# Shaping a nanobody against a LysR substrate-binding domain

A leucine on an exposed strand sits at the center of this site, offering a binder both a greasy side chain and a backbone to pair with. It belongs to a LysR substrate-binding domain-containing protein from Bradymonadales.

Target sequence: MAAFNRGIENEILISNYARALHHREADIALRNFRPTDTKLVARKIRDERVHLYATPAYLECLGNPTTLGDLSRANYLGFNRAPDLREHLNSLGLTLTPLNFPVLTENHLMLWELVKQGAGNGLMMESVGDAEPGVQRVLSEIEPFLMPKWFVSRREVQTSRRVRVVFDMVWEGLGGGRG

Starting nanobody: QVQLQESGGGLVMTGGSLRLSCAVSGRTVSRYSMAWFRQAPGKEREFVSGMKGFGDSTYSADSVKDRFTISRDKTKNTVYLQMNSLKPEDTAVYYCAAIPKRYLGGRGEPEDYSYWGQGTQVTVSS

Computed backbone of the complex, before any changes:
């Protein structure tokens, strides 16, 4: 079973969340989405840049595409938010349908591994994707997508000095308050 | 760098109408999901009306959905809030907000939006 099925933030969250937030073993988590649990409070730190990536080998299988029309034949390995991604890409000139999204999972680590193994185009944070030697950006001429990063804590400790100190450190380290 | 400037606020009687404008400069309005928020004294900023996802479809808070309509004019690079059948409880500072359409997070909460205007006061009297 994949224990690390979300990005770096999700690995921290999985480790701490399974035990800590519900059982007060940890006070904070970083997440890519706003929590729905009313016992948690969230503050957005910043928006992360995200791009589409693929292996050069996959792109060769598509005929080394040079146009948006060529890229409409690709598989897209997206999040459970694929309708939003598909709609956006089609607004840029692609003609994607649900058939272009063969994987139905929220497991981000599995999606990324599939991308690295040449199964299609997939989304990844710029810092991770650009550092991965086996992939390259796809559609580099489009603006990056933006993915939120949320600082999440338990409601009963949100005002504690410890949470405030950690928030300030994370905010400064991630460049929060941009703009 | 996008900038937002609201106008059109003022004093209006109960049952009246106002149209608020949000002038967008620096970038084209079509690159953004636009929304209106409001904040009454002593209360949190709350969603009024806005655009969904990547498309141009819109939605409004239940308290205003039959009375307020968001729209835009791409040639004037401006977003509007048409406010009809105004009530005293609609009294607030109204804010225009924007987030790029490429934003993959949610919509409808103040923390979702990156760009804000300075606000325009709407006062509805009895």
């Amino acid at each position: 079973m994949a224990a690390f099925n979300r990005g770096i933030e999700n690995e921290i969250l999985i480790s701490n969340y399974a035990r800590a937030l519900h059982h007060r073993e940890a006070d904070i988590a970083l997440r890519n989405f706003r929590p729905t649990d009313t016992k948690l409070v969230a503050r957005k730190i910043r928006d992360e840049r995200v791009h589409l990536y693929a292996t050069p080998a996959y792109l060769e299988c598509l005929g080394n595409p040079t146009t948006l029309g060529d890229l409409s034949r690709a598989n897209y390995l997206g999040f459970n938010r694929a309708p939003d991604l598909r709609e956006h890409l089609n607004s840029l000139g692609l003609t994607l349908t649900p058939l272009n999204f063969p994987v139905l999972t929220e497991n981000h680590l599995m999606l990324w591994e599939l991308v690295k193994q040449g199964a299609g185009n997939g989304l990844m944070m710029e810092s991770v994707g650009d550092a991965e030697p086996g992939v390259q950006r796809v559609l580099s001429e489009i603006e990056p997508f933006l993915m939120p990063k949320w600082f999440v804590s338990r409601r009963e400790v949100q005002t504690s000095r410890r949470v405030r100190v950690v928030f300030d450190m994370v905010w400064e380290g991630l460049g929060g308050g941009r703009g | 760098q996008v900038q937002l400037q609201e106008s059109g606020g003022g004093l209006v009687m109960t049952g009246g109408s106002l149209r608020l404008s949000c002038a967008v400069s620096g970038r084209t309005v079509s690159r953004y999901s636009m929304a209106w928020f409001r904040q009454a004294p002593g209360k949190e900023r709350e969603f009024v009306s806005g655009m969904k996802g990547f498309g141009d479809s819109t939605y409004s808070a239940d308290s205003v959905k039959d009375r307020f309509t968001i729209s835009r004019d791409k040639t004037k690079n401006t977003v509007y809030l048409q406010m009809n059948s105004l009530k005293p409880e609609d009294t607030a500072v109204y804010y225009c907000a924007a987030i790029p359409k490429r934003y993959l997070g949610g919509r409808g909460e103040p923390e979702d939006y990156s760009y804000w205007g300075q606000g325009t006061q709407v006062t509805v009297s009895s």

Numbering runs sequentially along each chain and follows no antibody scheme. Every structure and outcome here is computed, and none is measured.

That leucine is the target's L146, and the binder's R102 and L104, in CDR3, hydrogen-bond to its backbone. Elsewhere in CDR3, Y103 lies beside it and D112 pairs with the target's R34. In CDR2, F54 rests on a target helix, while R27 and R31 in CDR1 form salt bridges with the target's E143. All substitutions are in the binder, and each mutant is compared with the working design, the best so far.

## F54L + I99S

From what the model says, F54L + I99S likely diminishes binding greatly. F54 lay against the target's E87 and H88, while I99 only grazed D47. Losing the flat ring may matter, but the mutant cannot be placed reliably, so its contacts offer no explanation.

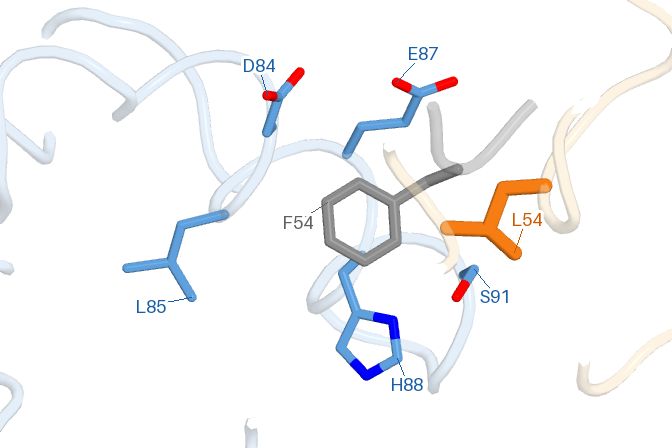
F54L, overlaid on the earlier pose near the target's E87 and H88, with the old side chain gray, the new one orange and target residues blue. Throughout, dashed lines are the polar contacts of just the one model drawn; a bond that most other predictions lack is treated as absent in the text.

## R31P + Y103M

In simulations, R31P + Y103M is predicted to bind far less favorably than the working design. Proline cannot keep R31's salt bridge with the target's E143. Methionine lacks the hydroxyl that bonded to K44 and the ring that covered D47, L146 and P148. With no dependable pose, either loss could be responsible.

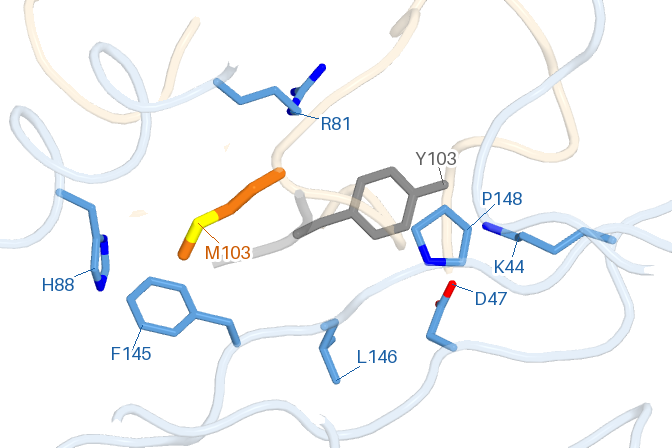
Y103M, overlaid on the earlier pose near the target's K44, D47, L146 and P148.

## F54T + Y103V

When F54T + Y103V is modeled, the complex is destabilized. T54 leaves the target's E87 and H88 and merely brushes S91. V103 retains D47 and L146 but loses K44 and P148, and the binder's P100 and R102 shed contacts too. These short side chains probably cover too little surface.

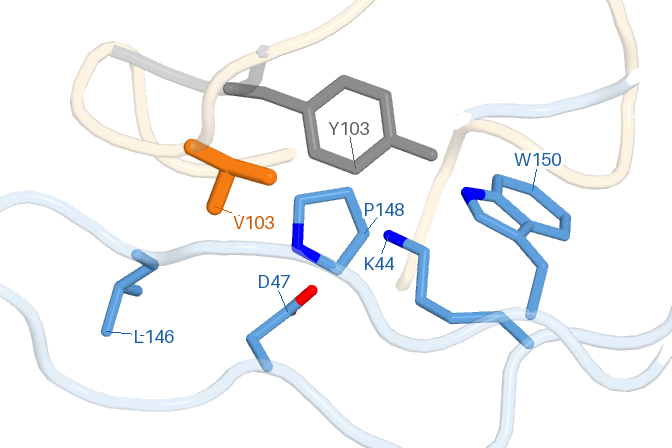
Y103V beside the target's K44, D47, L146 and P148.

## G55Y + Y103L + G105E

Carrying G55Y + Y103L + G105E, the modeled complex appears far less stable. G55 had no lasting contact, and G105 skimmed the target's L146 and P148. Both gain bulk while position 103 loses its ring. Crowding is plausible, though the pose is too uncertain to tell.

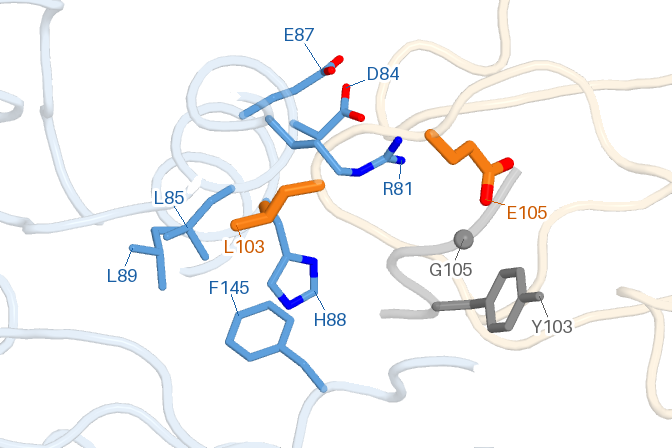
Y103L and G105E, overlaid on the earlier pose with the target's D84, E87, H88 and F145.

## R102N + D112N

The model suggests that R102N + D112N enhances binding, and it becomes the working design. N102 gives up arginine's contact with the target's E143, keeps the backbone pairing with L146 and adds a hydrogen bond to the backbone of P144. N112 trades the R34 salt bridge for a hydrogen bond to K44.

In CDR2, the binder's K52 now forms salt bridges with the target's D84 and E87, and S57 bonds to E87. The two neutral amides may let the whole nanobody seat better.

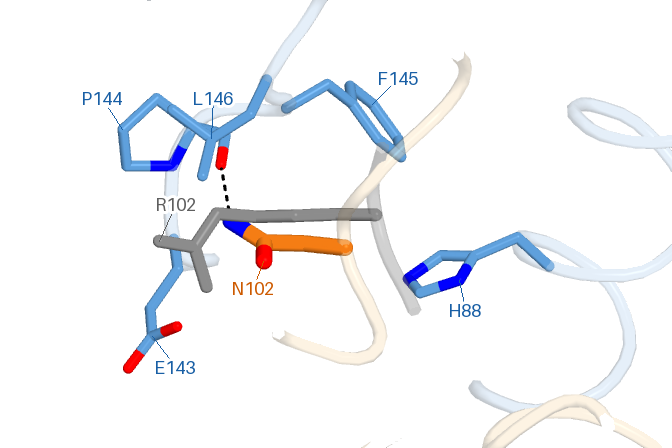
R102N beside the target's E143, P144, F145 and L146.

## G55S + Y103F + E111D

In simulations, G55S + Y103F + E111D is predicted to bind more favorably, and all three substitutions are carried forward. Serine hydrogen-bonds to the target's E87, which glycine hardly reached. F103 forfeits tyrosine's hydrogen bonds to K44 and D47 but still covers D47, L146 and P148, so the hydroxyl seems dispensable. D111 lets go of K44 while keeping W150 and the R34 salt bridge that E111 had acquired. The new serine bond may help, though its share is unknown.

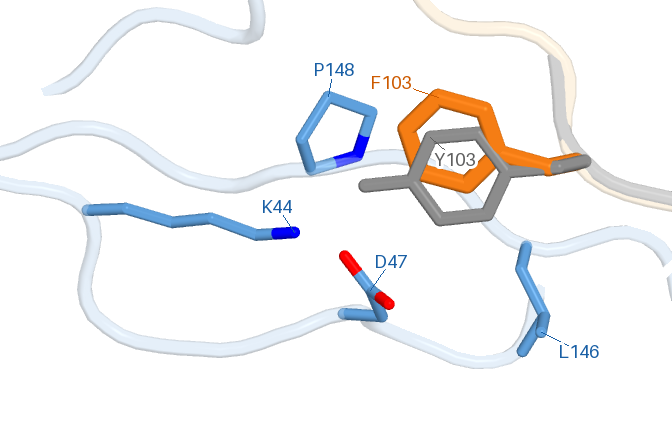
Y103F beside the target's K44, D47, L146 and P148.

## G106D + G108T + E109D

When G106D + G108T + E109D is modeled, the complex is stabilized, making this the working design. Positions 106 and 108 have no persistent target contact before or after. D109, like the glutamate, pairs with the target's R34 and rests against W150, while the binder's N112 regains its side-chain bond to K44. Replacing flexible glycines may steady CDR3, but the contacts alone explain little.

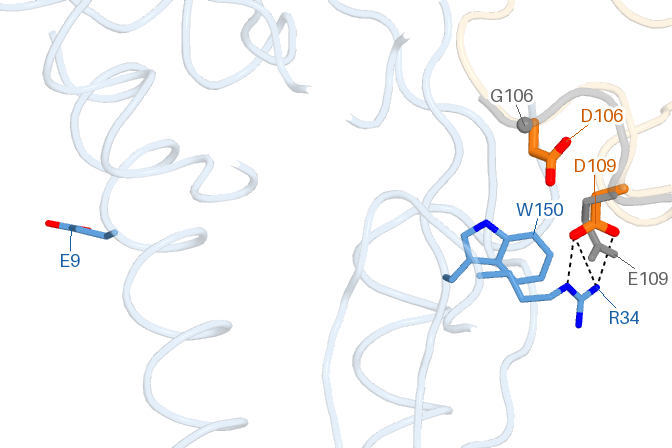
E109D and G106D with the target's E9, R34 and W150.

## L104M + D111W

Carrying L104M + D111W, the modeled complex appears about as stable as the working design, which stays. L104 nestled among the target's A82, L85, F145 and M147. Methionine, also hydrophobic, exchanges A82 for D84 and keeps the rest. W111 lies against R34 and W150 without a salt bridge, perhaps tolerable because the binder's D109 still supplies one.

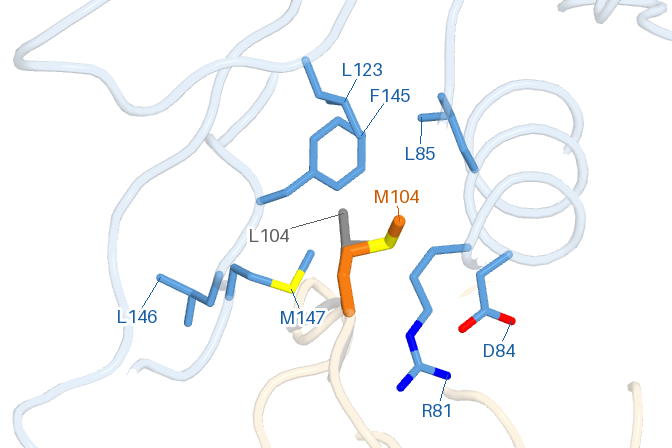
L104M among the target's D84, L85, F145 and M147.

## S55H + F103M + L104K

From what the model says, S55H + F103M + L104K likely weakens binding sharply. It replaces the serine bonded to the target's E87, removes the ring over L146 and puts a charge where leucine met L85, F145 and M147. Burying lysine would be costly, but no trustworthy pose emerges to confirm that.

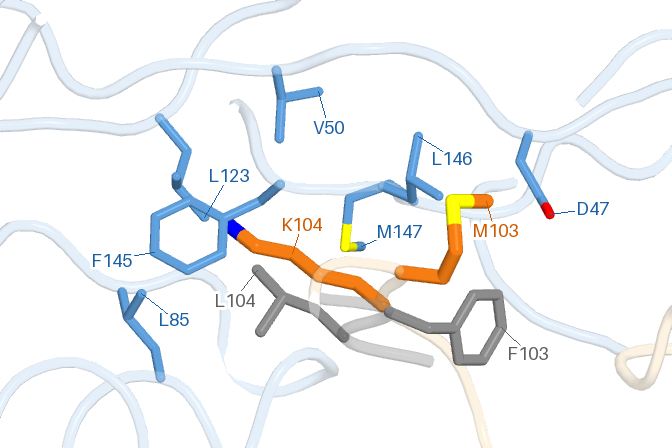
L104K and F103M, overlaid on the earlier pose near the target's D47, L85, F145, L146 and M147.

## F103R + L104I

In simulations, F103R + L104I is predicted to bind far less favorably. R103 gains a salt bridge with the target's D47, but loses P148 and brings its positive charge close to K44. I104 keeps the backbone pairing yet no longer reaches L85. Repulsion and a poorer hydrophobic fit may together outweigh the new ion pair.

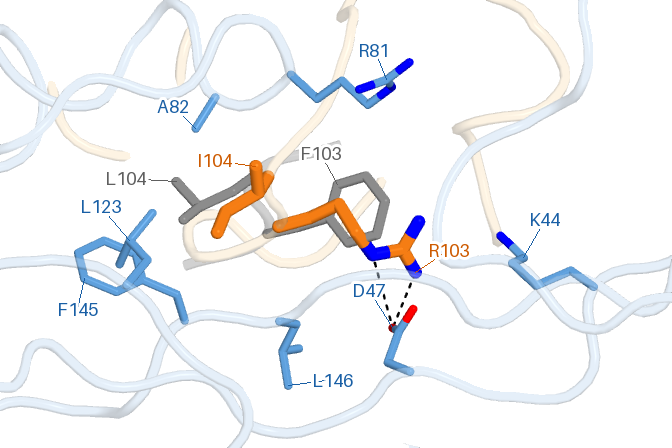
L104I and F103R near the target's K44, D47, A82, F145 and L146.

## F54Y + P100D + D111E

When F54Y + P100D + D111E is modeled, the complex is essentially unaffected, and nothing is adopted. Y54 holds the target's E87, H88 and S91, losing only D84, and E111 keeps R34 and W150. D100 touches L146 as proline did but sits near the like-charged E143. The binder's N102 switches its hydrogen bond from P144 to H88 and E143, possibly compensating.

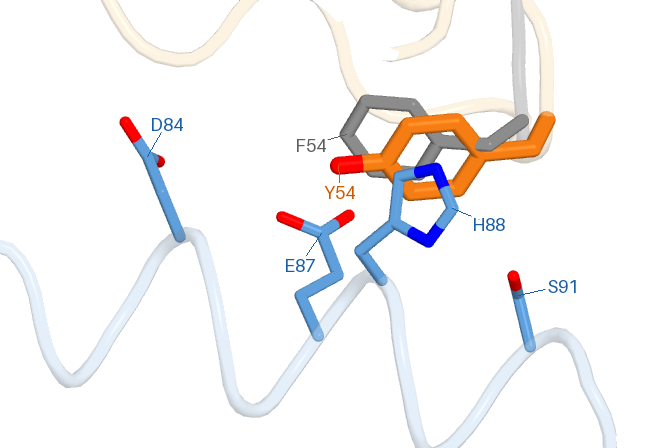
F54Y against the target's D84, E87, H88 and S91.

## S55V + N102V

Carrying S55V + N102V, the modeled complex appears less stable. Valine side chains cannot hydrogen-bond, so position 55 loses the target's E87 and position 102 loses the P144 backbone, although pairing with L146 survives. The binder's F54 also slips from D84, E87 and H88 toward L92. Those polar bonds may help hold the loops in place.

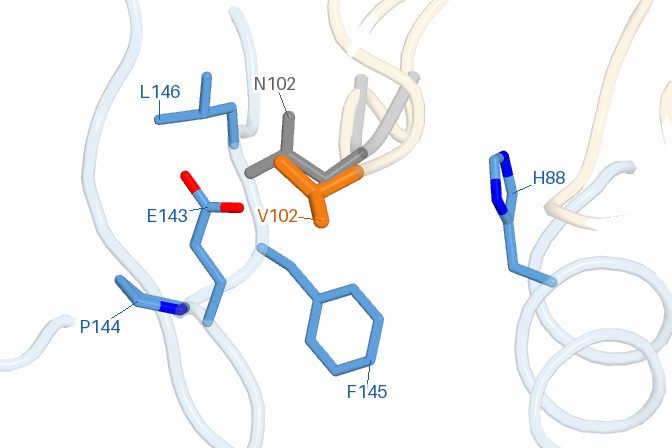
N102V beside the target's P144, F145 and L146.

## S57T + P100D + N112S

The model suggests that S57T + P100D + N112S has little effect on binding, so the working design stands. T57 hydrogen-bonds to the target's E87, which serine by now only brushed. S112 holds K44 through a backbone bond instead of asparagine's side-chain bond. D100 retains L146, and the binder's N102 again turns toward H88 and E143. These look like roughly even exchanges.

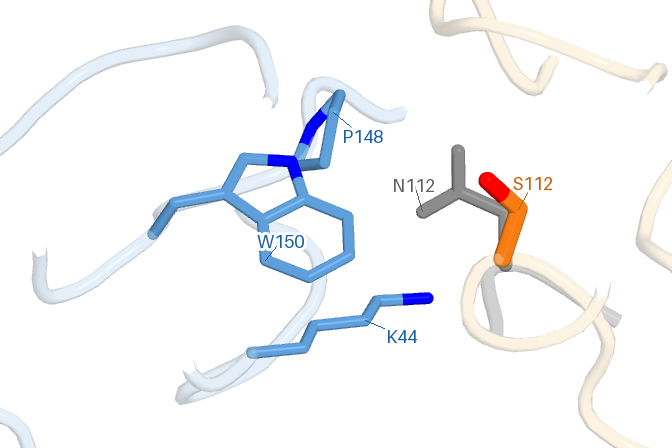
N112S near the target's K44, P148 and W150.

## F54N + G105P

In simulations, F54N + G105P is predicted to bind much less favorably. F54 spanned the target's D84, E87, H88 and S91, whereas asparagine keeps only H88, albeit with a hydrogen bond. P105 adds contact with M147 and P148, and the binder's N112 loses its bond to K44. Lost helix coverage, a backbone constrained by proline, or both could be the cause.

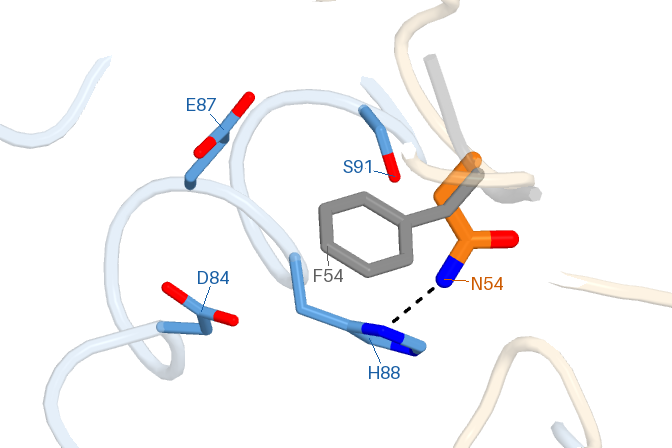
F54N beside the target's D84, E87, H88 and S91.

## S57K + L104V + D109N

When S57K + L104V + D109N is modeled, the complex is destabilized. K57 touches the target's E87 without forming a salt bridge. V104, like isoleucine earlier, falls short of L85. N109 loses the R34 salt bridge and only skims R34 and W150. Either loss could contribute.

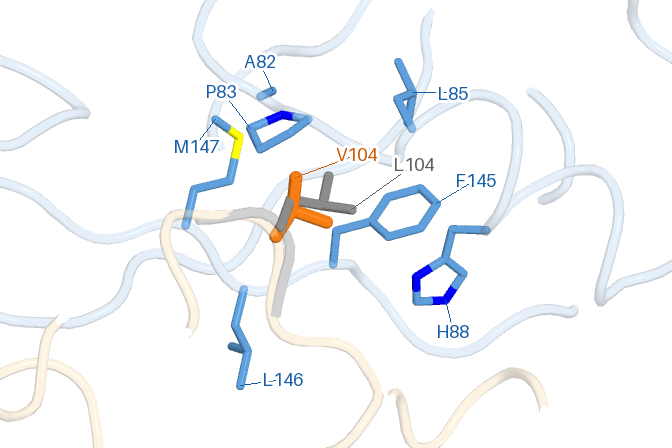
L104V among the target's A82, L85, F145 and M147.

## What this target wants from a binder

The best design carries G55S + R102N + Y103F + G106D + G108T + E109D + E111D + D112N. It is predicted to bind far better than the start, with a confidently modeled interface.

Final nanobody: QVQLQESGGGLVMTGGSLRLSCAVSGRTVSRYSMAWFRQAPGKEREFVSGMKGFSDSTYSADSVKDRFTISRDKTKNTVYLQMNSLKPEDTAVYYCAAIPKNFLGDRTDPDNYSYWGQGTQVTVSS

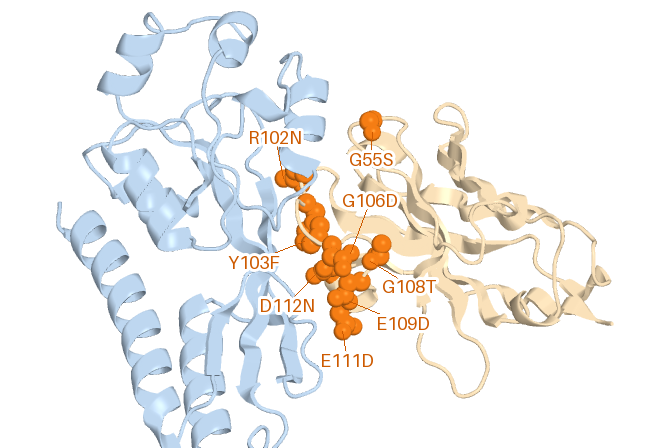
The final complex, with the target pale blue, the binder pale orange and side chains that differ from the start as orange spheres.

Because substitutions came in groups, preferences at single positions are inferences. Along the target's strand, the predictions favor backbone pairing with L146 from binder positions 102 and 104. They favor a compact hydrogen-bonding side chain at 102, an aromatic ring at 103 over D47, L146 and P148, and leucine or methionine at 104, reaching L85 beside F145 and M147.

On the target's helix, they favor an aromatic ring at binder position 54 and a small hydrogen-bond donor at 55 for E87. The binder's K52 pairs with both D84 and E87, and R107 with D84, though neither was varied. Near the target's R34 and W150, an acid at 109 is favored, while 111 is more forgiving. A neutral polar residue at 112 suits the target's K44.

The predictions argue against losing either ring, placing positive charge at 103 or 104, using isoleucine or valine at 104, enlarging 55 beyond serine, or replacing the glycine at 105.